Q: How can a small protein grip a surface that mixes exposed backbone, greasy side chains and charges? The target is an octanoyltransferase from Porphyromonas.

Target: MPYATGLALQEQLFNEALPRKRELEPARHALISLTHTPVITMGKHADPHNILFSKDVLTERGVELHHTSRGGDVTYHGPGQLTVYPIIDLEDLGIGVKKYVWSLEEAVMKLLAEYGFRNTTRIEGASGVWVPGERSYDKVCAVGIYCSKYITMHGLALNVDLDTSIYNLINPCGFTDKGVTTMERLLSSSLPPMEDIEKRLIELLAQEWGISRIELATF

Starting minibinder: PPEIDAKDWLKKLGLLPKPGLDESVKIFPFEVDPESREERRERRRNSSDYNPALRDVEDYFNDDLR

Predicted complex (target, then binder):
């Protein structure tokens, strides 16, 4: 899905939640799960110097460039990355923003542990899920959010089996001393199918929030 | 107005069925259990992570968690 299409979907759900909150109507939440076509996004505090090639070079390689309202610096989305956008009223859920970010990270850490990889960590001052390396930390899941009136947008991006050579085009998330990794690199032949990863991650997120029933909306 | 189910809600927004929507895109609508809402409100009121002044703030980012 193109980035702008995914953003429009988020905005539509977000803009529906605001009137319900003002009118004191029961909150409605949604998780959007998708894979974007190749895109580099610049967050609220992005340094343009973290984009290493011109817009024309990015366009020639089929990589879009977008400015976004999420937290953080520069990041990438594309094939082999699972993106989840929770559009949630945190006040209705009964948690604050810090716990929400923690819950996104915890669900991914639990997911990797269930597949046999427990060597994940958090880093103070750097949201996301990290793996210790020989000399640095490698990010397996990016977390960047926007929140207004306790209603969230954006969320997490889990590196499943994406081509990491694309990160030669950027300094990801503004950290020059940190790298990126994927579930494929961590799990090798034990890597489950994307559909299984997606389903289980949605279930683990629901668990973190005490949601007893969450189902895919179908026709 | 009465509460509608999650599928009716998404249909009214024009999100289901949507011609040309990528089949890889999935939407998981939910509501909290009505019986849990009072417990969740109490948890919120007692949480050090909750600031009622931020309820009226239009822009908040995870970078503000430093």
């Amino acid at each position: 899905m193109p980035y702008a299409t995914g953003l429009a979907l988020q905005e539509q759900l977000f803009n529906e939640a605001l009137p319900r909150k003002r009118e004191l109507e029961p909150a409605r939440h949604a998780l959007i799960s998708l894979t974007h076509t190749p895109v580099i996004t610049m967050g609220k505090h992005a340094d343009p110097h973290n984009i290493l090639f011109s817009k024309d070079v990015l366009t020639e390689r089929g990589v879009e460039l977008h400015h976004t309202s999420r937290g953080g610096d520069v990041t990438y989305h594309g094939p082999g990355q699972l993106t989840v956008y929770p559009i949630i009223d945190l006040e209705d859920l009964g948690i604050g923003v810090k716990k929400y970010v923690w819950s996104l990270e915890e669900a991914v850490m639990k997911l990797l542990a269930e597949y046999g990889f427990r060597n994940t960590t958090r880093i103070e001052g750097a949201s996301g899920v990290w793996v210790p390396g020989e000399r640095s930390y490698d990010k397996v899941c990016a977390v960047g959010i926007y929140c207004s009136k306790y209603i969230t947008m954006h969320g997490l991006a889990l590196n499943v089996d994406l081509d990491t050579s694309i990160y030669n085009l950027i300094n990801p998330c503004g950290f020059t001393d940190k790298g990126v990794t994927t579930m494929e690199r961590l799990l090798s032949s034990s890597l489950p199918p994307m559909e299984d990863i997606e389903k289980r991650l949605i279930e683990l997120l629901a668990q973190e929030w005490g949601i007893s029933r969450i189902e895919l909306a179908t026709f | 107005p009465p509460e509608i189910d999650a599928k009716d809600w998404l249909k009214k927004l024009g999100l289901l069925p949507k011609p040309g929507l990528d089949e890889s895109v999935k939407i998981f609508p939910f509501e909290v259990d009505p019986e849990s809402r009072e417990e969740r409100r109490e948890r919120r009121r007692n949480s050090s992570d909750y600031n009622p002044a931020l309820r009226d703030v239009e822009d908040y980012f995870n970078d503000d968690l430093r």

A: It has to compensate for the water it displaces from polar groups while fitting the nonpolar ones. All structures and outcomes here come from computation, not experiment.

Q: What does changing binder valine 57 to glycine do?

A: This loop valine only grazes target Ser148 and Lys149. The design scores level with the start, which remains the running best. Glycine has no steady contact, suggesting that the valine adds little.

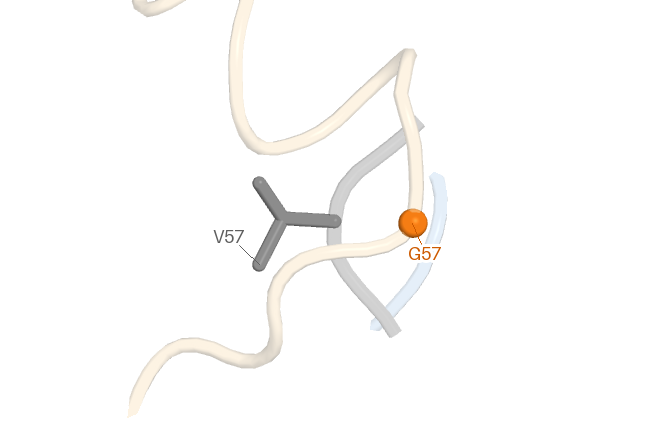
Valine 57 to glycine, with old side chains gray, new ones orange and target residues blue, though none is close enough to appear here. Dashes in these pictures mark polar contacts in a single prediction; the text follows the consensus of the predictions, so the two can differ.

Q: And phenylalanine 28 to tryptophan?

A: This strand residue pairs backbones with target Leu31 and lies against Ile202, Ile214 and Leu216. The predicted effect is neutral. Tryptophan keeps these contacts and hydrogen-bonds to target Ser33, so phenylalanine probably fills the site adequately.

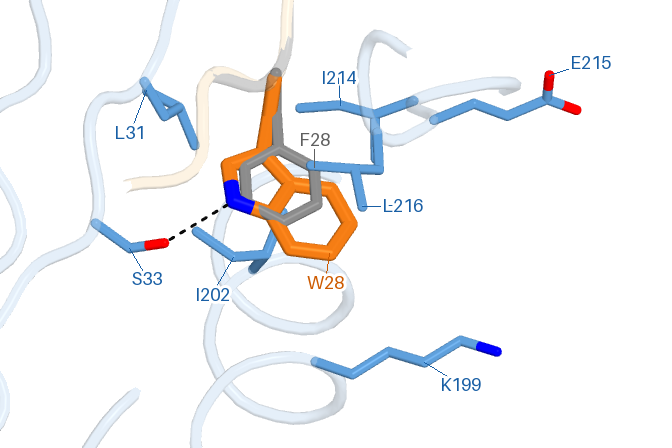
Phenylalanine 28 to tryptophan, among target Leu31, Ser33, Ile202 and Ile214.

Q: Phenylalanine 61 to glutamate?

A: The ring, on a loop, covers target Lys44, Ser69 through Gly71, and Tyr146. The modelled interface holds steady. Glutamate largely loses these contacts, so they appear dispensable.

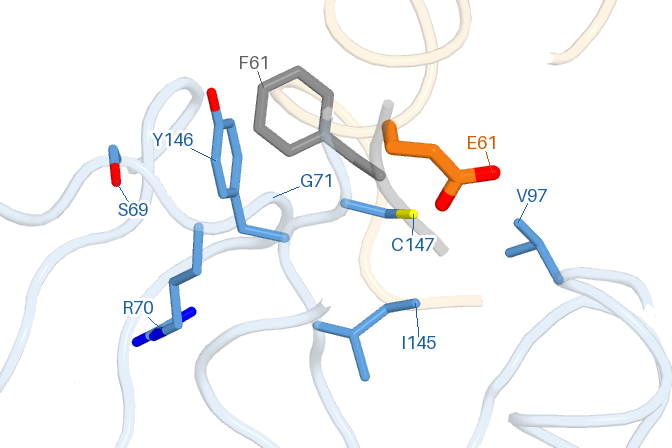
Phenylalanine 61 to glutamate, near target Arg70, Gly71 and Tyr146.

Q: What about leucine 16 to glycine, serine 24 to threonine and aspartate 63 to phenylalanine?

A: All sit in loops. Leucine touches target Phe219, serine brushes Ser33, and aspartate hydrogen-bonds to His45 and Gly72. The design ties with the start. Glycine loses contact and phenylalanine meets target Val101, perhaps offsetting the lost bonds.

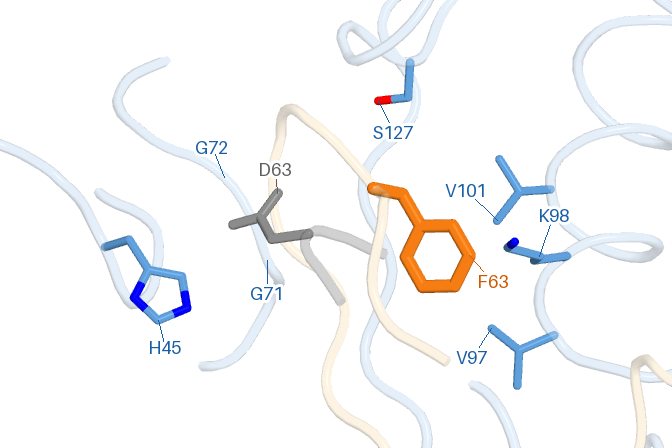
Aspartate 63 to phenylalanine, with target His45, Gly72 and Val101.

Q: Valine 25 to methionine?

A: This loop valine rests on target Met1 and Leu34. Predicted binding is about the same. Methionine also reaches target Leu9 and Ile32, but binder Ile27 loses Leu9, possibly an even trade.

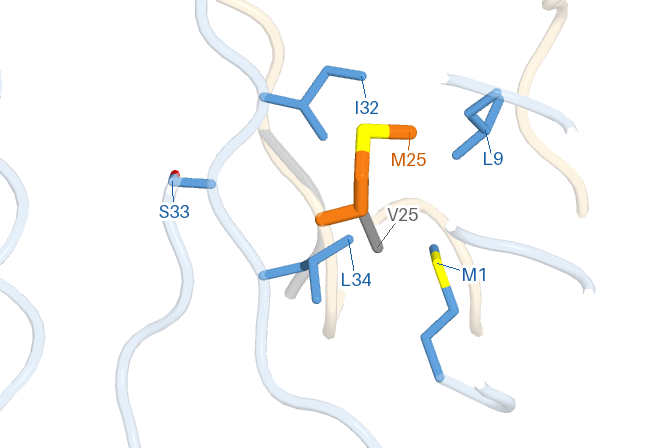
Valine 25 to methionine, beside target Met1, Leu9, Ile32 and Leu34.

Q: Glutamate 3 to aspartate, isoleucine 4 to tyrosine and arginine 55 to alanine?

A: The two strand residues lack steady contacts, while the helical arginine forms a salt bridge with target Glu91 and touches Tyr150. The predicted effect is neutral. Tyrosine meets target Arg28 and alanine keeps Tyr150; the bridge seems inessential in this combination.

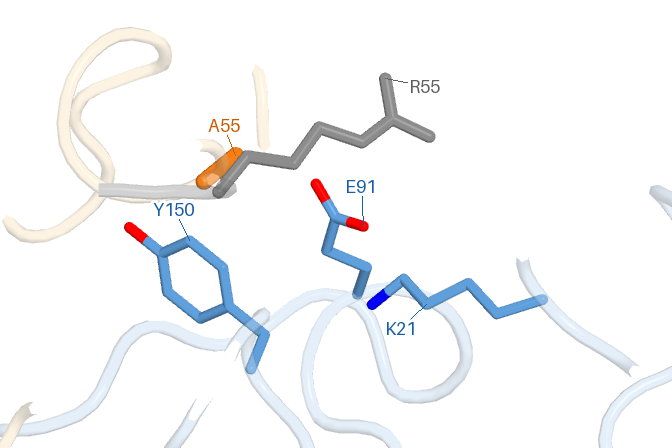
Arginine 55 to alanine, near target Glu91 and Tyr150.

Q: Leucine 16 to threonine?

A: The loop leucine leans on target Phe219. The modelled interface improves, making this the running best. Threonine's backbone hydrogen-bonds to target Gln12, and binder Ile4 pairs backbones with target Leu216. The binder may settle differently; simply removing leucine seems insufficient, since the design containing glycine here shows no gain.

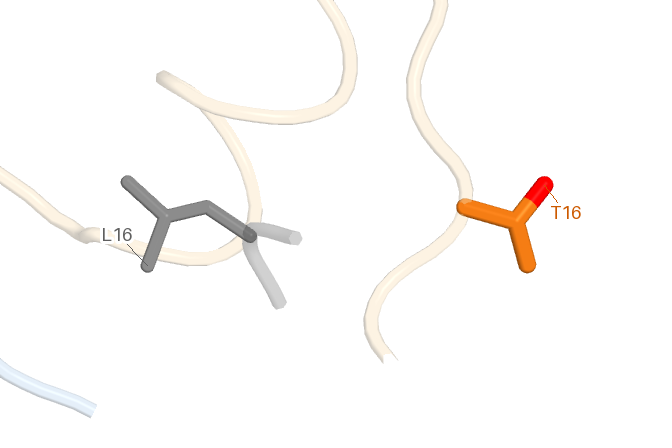
Leucine 16 to threonine, with the old binder laid onto the new pose and no target residue near enough to draw.

Q: Arginine 40 to asparagine?

A: From the second helix, arginine hydrogen-bonds to the target backbone at Leu93, Trp209 and Gly210. The design scores level with the running best. Asparagine bonds to the backbone of target Asp92 instead, which may compensate.

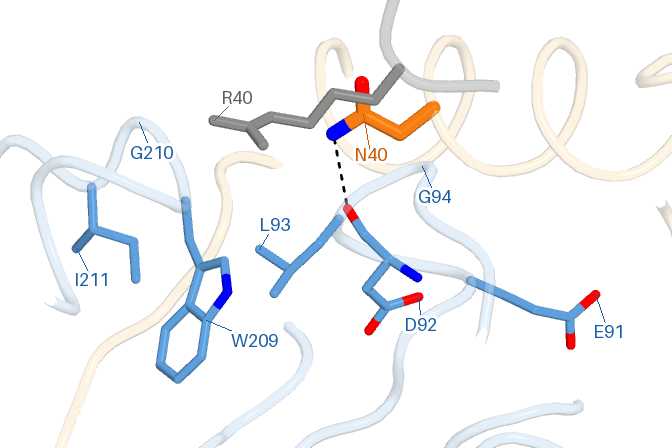
Arginine 40 to asparagine, with target Asp92, Leu93 and Trp209.

Q: Arginine 37 to glutamine, arginine 44 to glutamine and leucine 65 to phenylalanine?

A: The helical arginines engage target Asp92 and Glu91, respectively, and the loop leucine touches Val97 and Lys98. By the model, binding is about as likely as before. The glutamines hydrogen-bond to target Asp92 and Ile95, plausibly adequate substitutes, while phenylalanine skims Asp73.

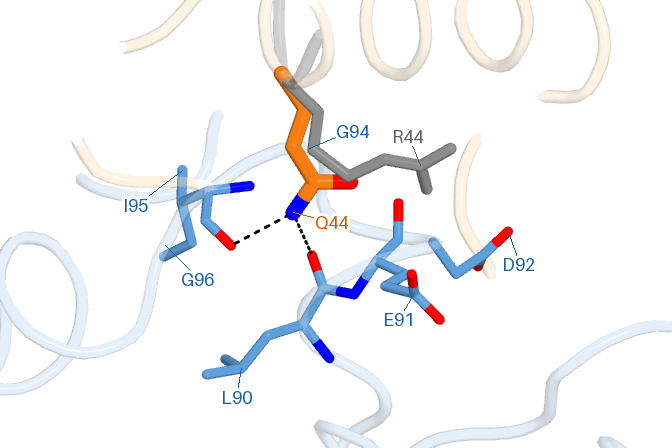
Arginine 44 to glutamine, near target Glu91, Gly94 and Ile95.

Q: Proline 1 to methionine, lysine 12 to serine and valine 57 to glycine?

A: Proline grazes target Ile214, valine grazes Ser148 and Lys149, and the helical lysine has no steady partner. This design scores above the running best and succeeds it. Methionine lies along target Ile214 through Leu216, serine hydrogen-bonds to Arg28, and binder Leu54 pairs backbones with target Lys149. The glycine is neutral alone in the starting design, which hints at the other replacements, but neither is isolated.

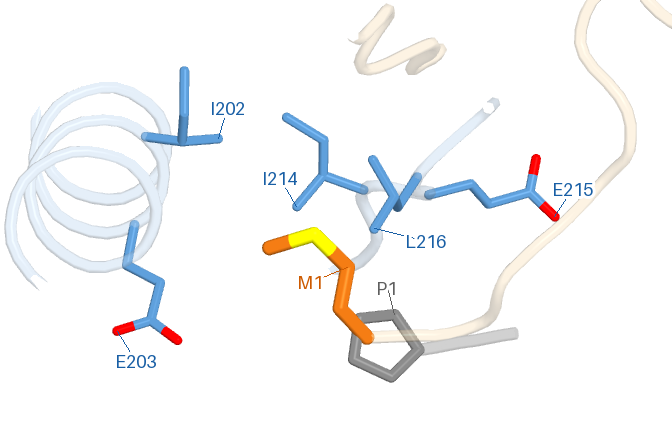
Proline 1 to methionine, beside target Ile214, Glu215 and Leu216.

Q: Glutamate 3 to lysine?

A: This strand glutamate now touches target Leu216. The predicted effect is neutral. Lysine keeps that contact, so charge seems unimportant here.

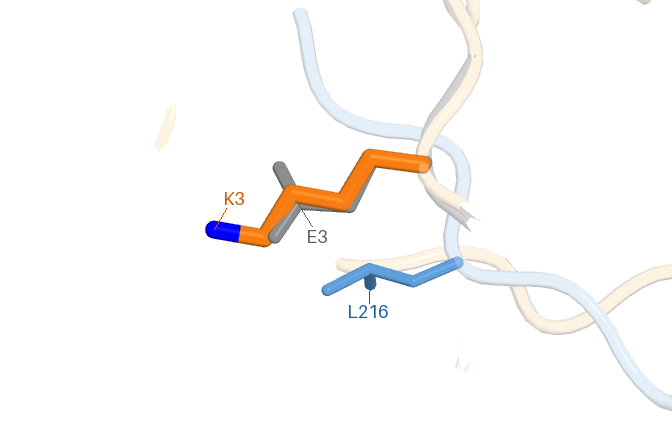
Glutamate 3 to lysine, next to target Leu216.

Q: Lysine 18 to asparagine, arginine 40 to tryptophan and arginine 43 to glutamate?

A: The loop lysine touches target Gln12, and both arginines hydrogen-bond to the backbone of Leu93. The modelled interface deteriorates. Tryptophan rests on target Leu93 and Gly94 without hydrogen bonds, glutamate disengages, and asparagine hardly reaches Gln12. Losing both donors to backbone oxygens may be the cost, though the replacements cannot be separated.

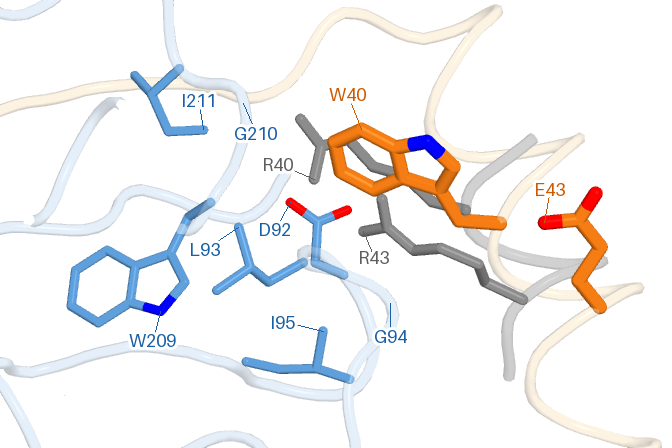
Arginine 40 to tryptophan and arginine 43 to glutamate, around target Leu93, Gly94 and Trp209.

Q: Arginine 44 to leucine?

A: Here arginine forms a salt bridge with target Glu91 and touches Gly94. The predicted effect is positive, and the running best takes on leucine. It keeps both neighbors and adds target Ile95 and Tyr150. Nonpolar packing probably suits this spot better than arginine's charge or glutamine's amide.

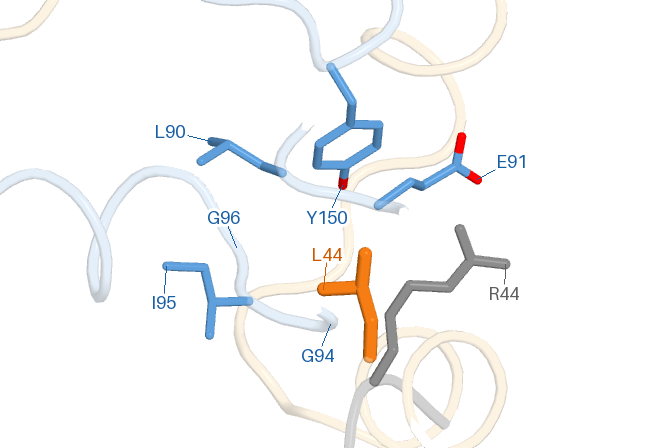
Arginine 44 to leucine, among target Glu91, Gly94, Ile95 and Tyr150.

Q: Alanine 6 to isoleucine, lysine 18 to valine and phenylalanine 61 to tyrosine?

A: The helical alanine lies along target Ala217 through Phe219, lysine meets Gln12, and phenylalanine covers the patch around Gly71. The design ties with the running best. Isoleucine and tyrosine keep the same partners, and valine adds target Ala8 and Leu9. Other binder residues lose target Phe219, perhaps cancelling any gain.

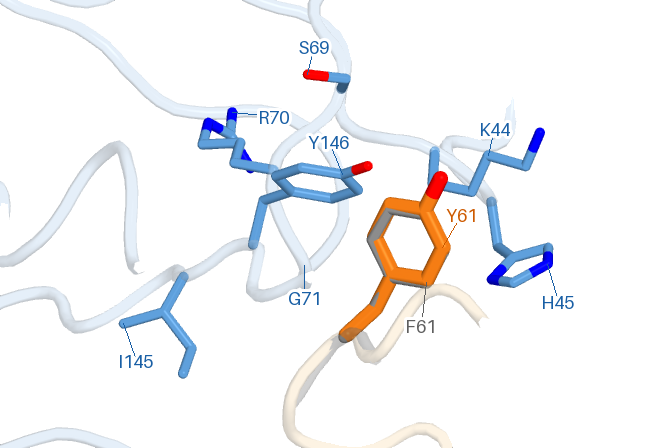
Phenylalanine 61 to tyrosine, with target Lys44, Gly71 and Tyr146.

Q: Glutamate 31 to aspartate?

A: This loop glutamate only brushes target Ala27 through His29, and Arg213. The modelled interface is no better or worse. Aspartate is similarly peripheral, which likely explains why.

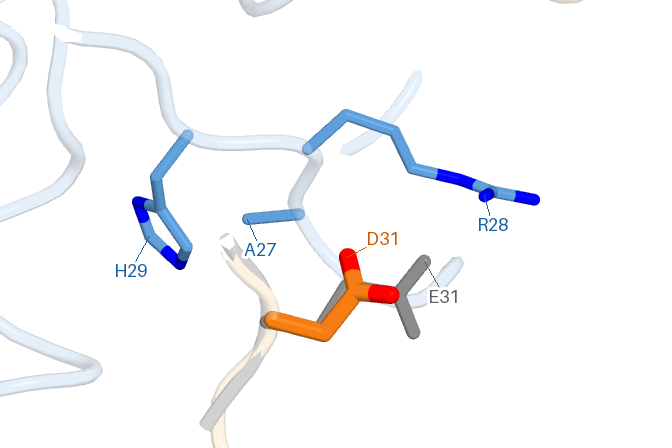
Glutamate 31 to aspartate, near target Ala27, Arg28 and His29.

Q: Phenylalanine 30 to glutamine, leucine 54 to tyrosine and tyrosine 60 to glutamine?

A: The strand phenylalanine nestles among target Leu31, Ile88, Leu93, Ile211 and Ile214. The helical leucine and loop tyrosine both touch target Val97 and Cys147. By the model, this design is far less likely to bind. Their backbone pairing survives, but binder Gln30 loses target Ile88, Leu93 and Ile214, the new tyrosine loses Val97, and binder Gln60 loses target Ile145. Lost hydrophobic burial is the likely cause, with no single replacement to blame for certain.

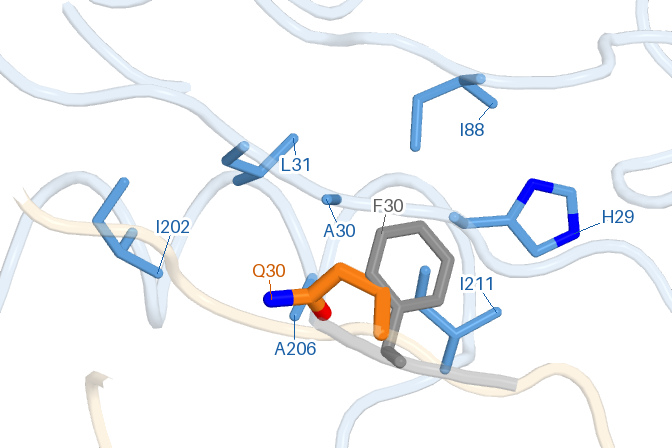
Phenylalanine 30 to glutamine, among target Leu31, Ile88 and Ile211.

Q: Which design ranks highest overall?

A: The one carrying binder Met1, Ser12, Thr16, Leu44 and Gly57, which scores far above the start.

Its sequence: MPEIDAKDWLKSLGLTPKPGLDESVKIFPFEVDPESREERRERLRNSSDYNPALRDGEDYFNDDLR

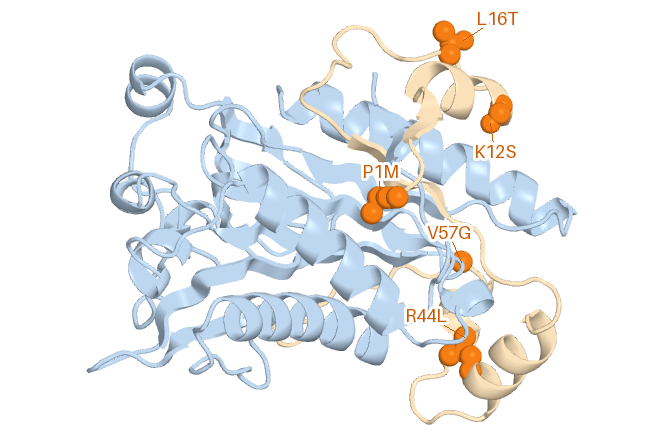
The whole complex, target pale blue and binder pale orange, with side chains that differ from the start as orange spheres.

Q: What does this target want from a binder?

A: The predictions favor backbone pairing supported by hydrophobic side chains. Binder residues 2 to 6 and 26 to 30 pair with target stretches around Leu216 and Leu31, with aromatic rings at binder positions 28 and 30. Binder Leu54 and Tyr60 pair with target Lys149 and Cys147 while covering Val97.

On the binder, they also favor threonine at 16, leucine at 44, and Met1, Ser12 and Gly57 as a set, while positions 3, 31 and 61 tolerate the changes tried. They argue against making positions 30 and 60 polar while enlarging 54, and against giving up the hydrogen bonds from both 40 and 43 to the target backbone. Extra contacts alone often leave predicted binding unchanged.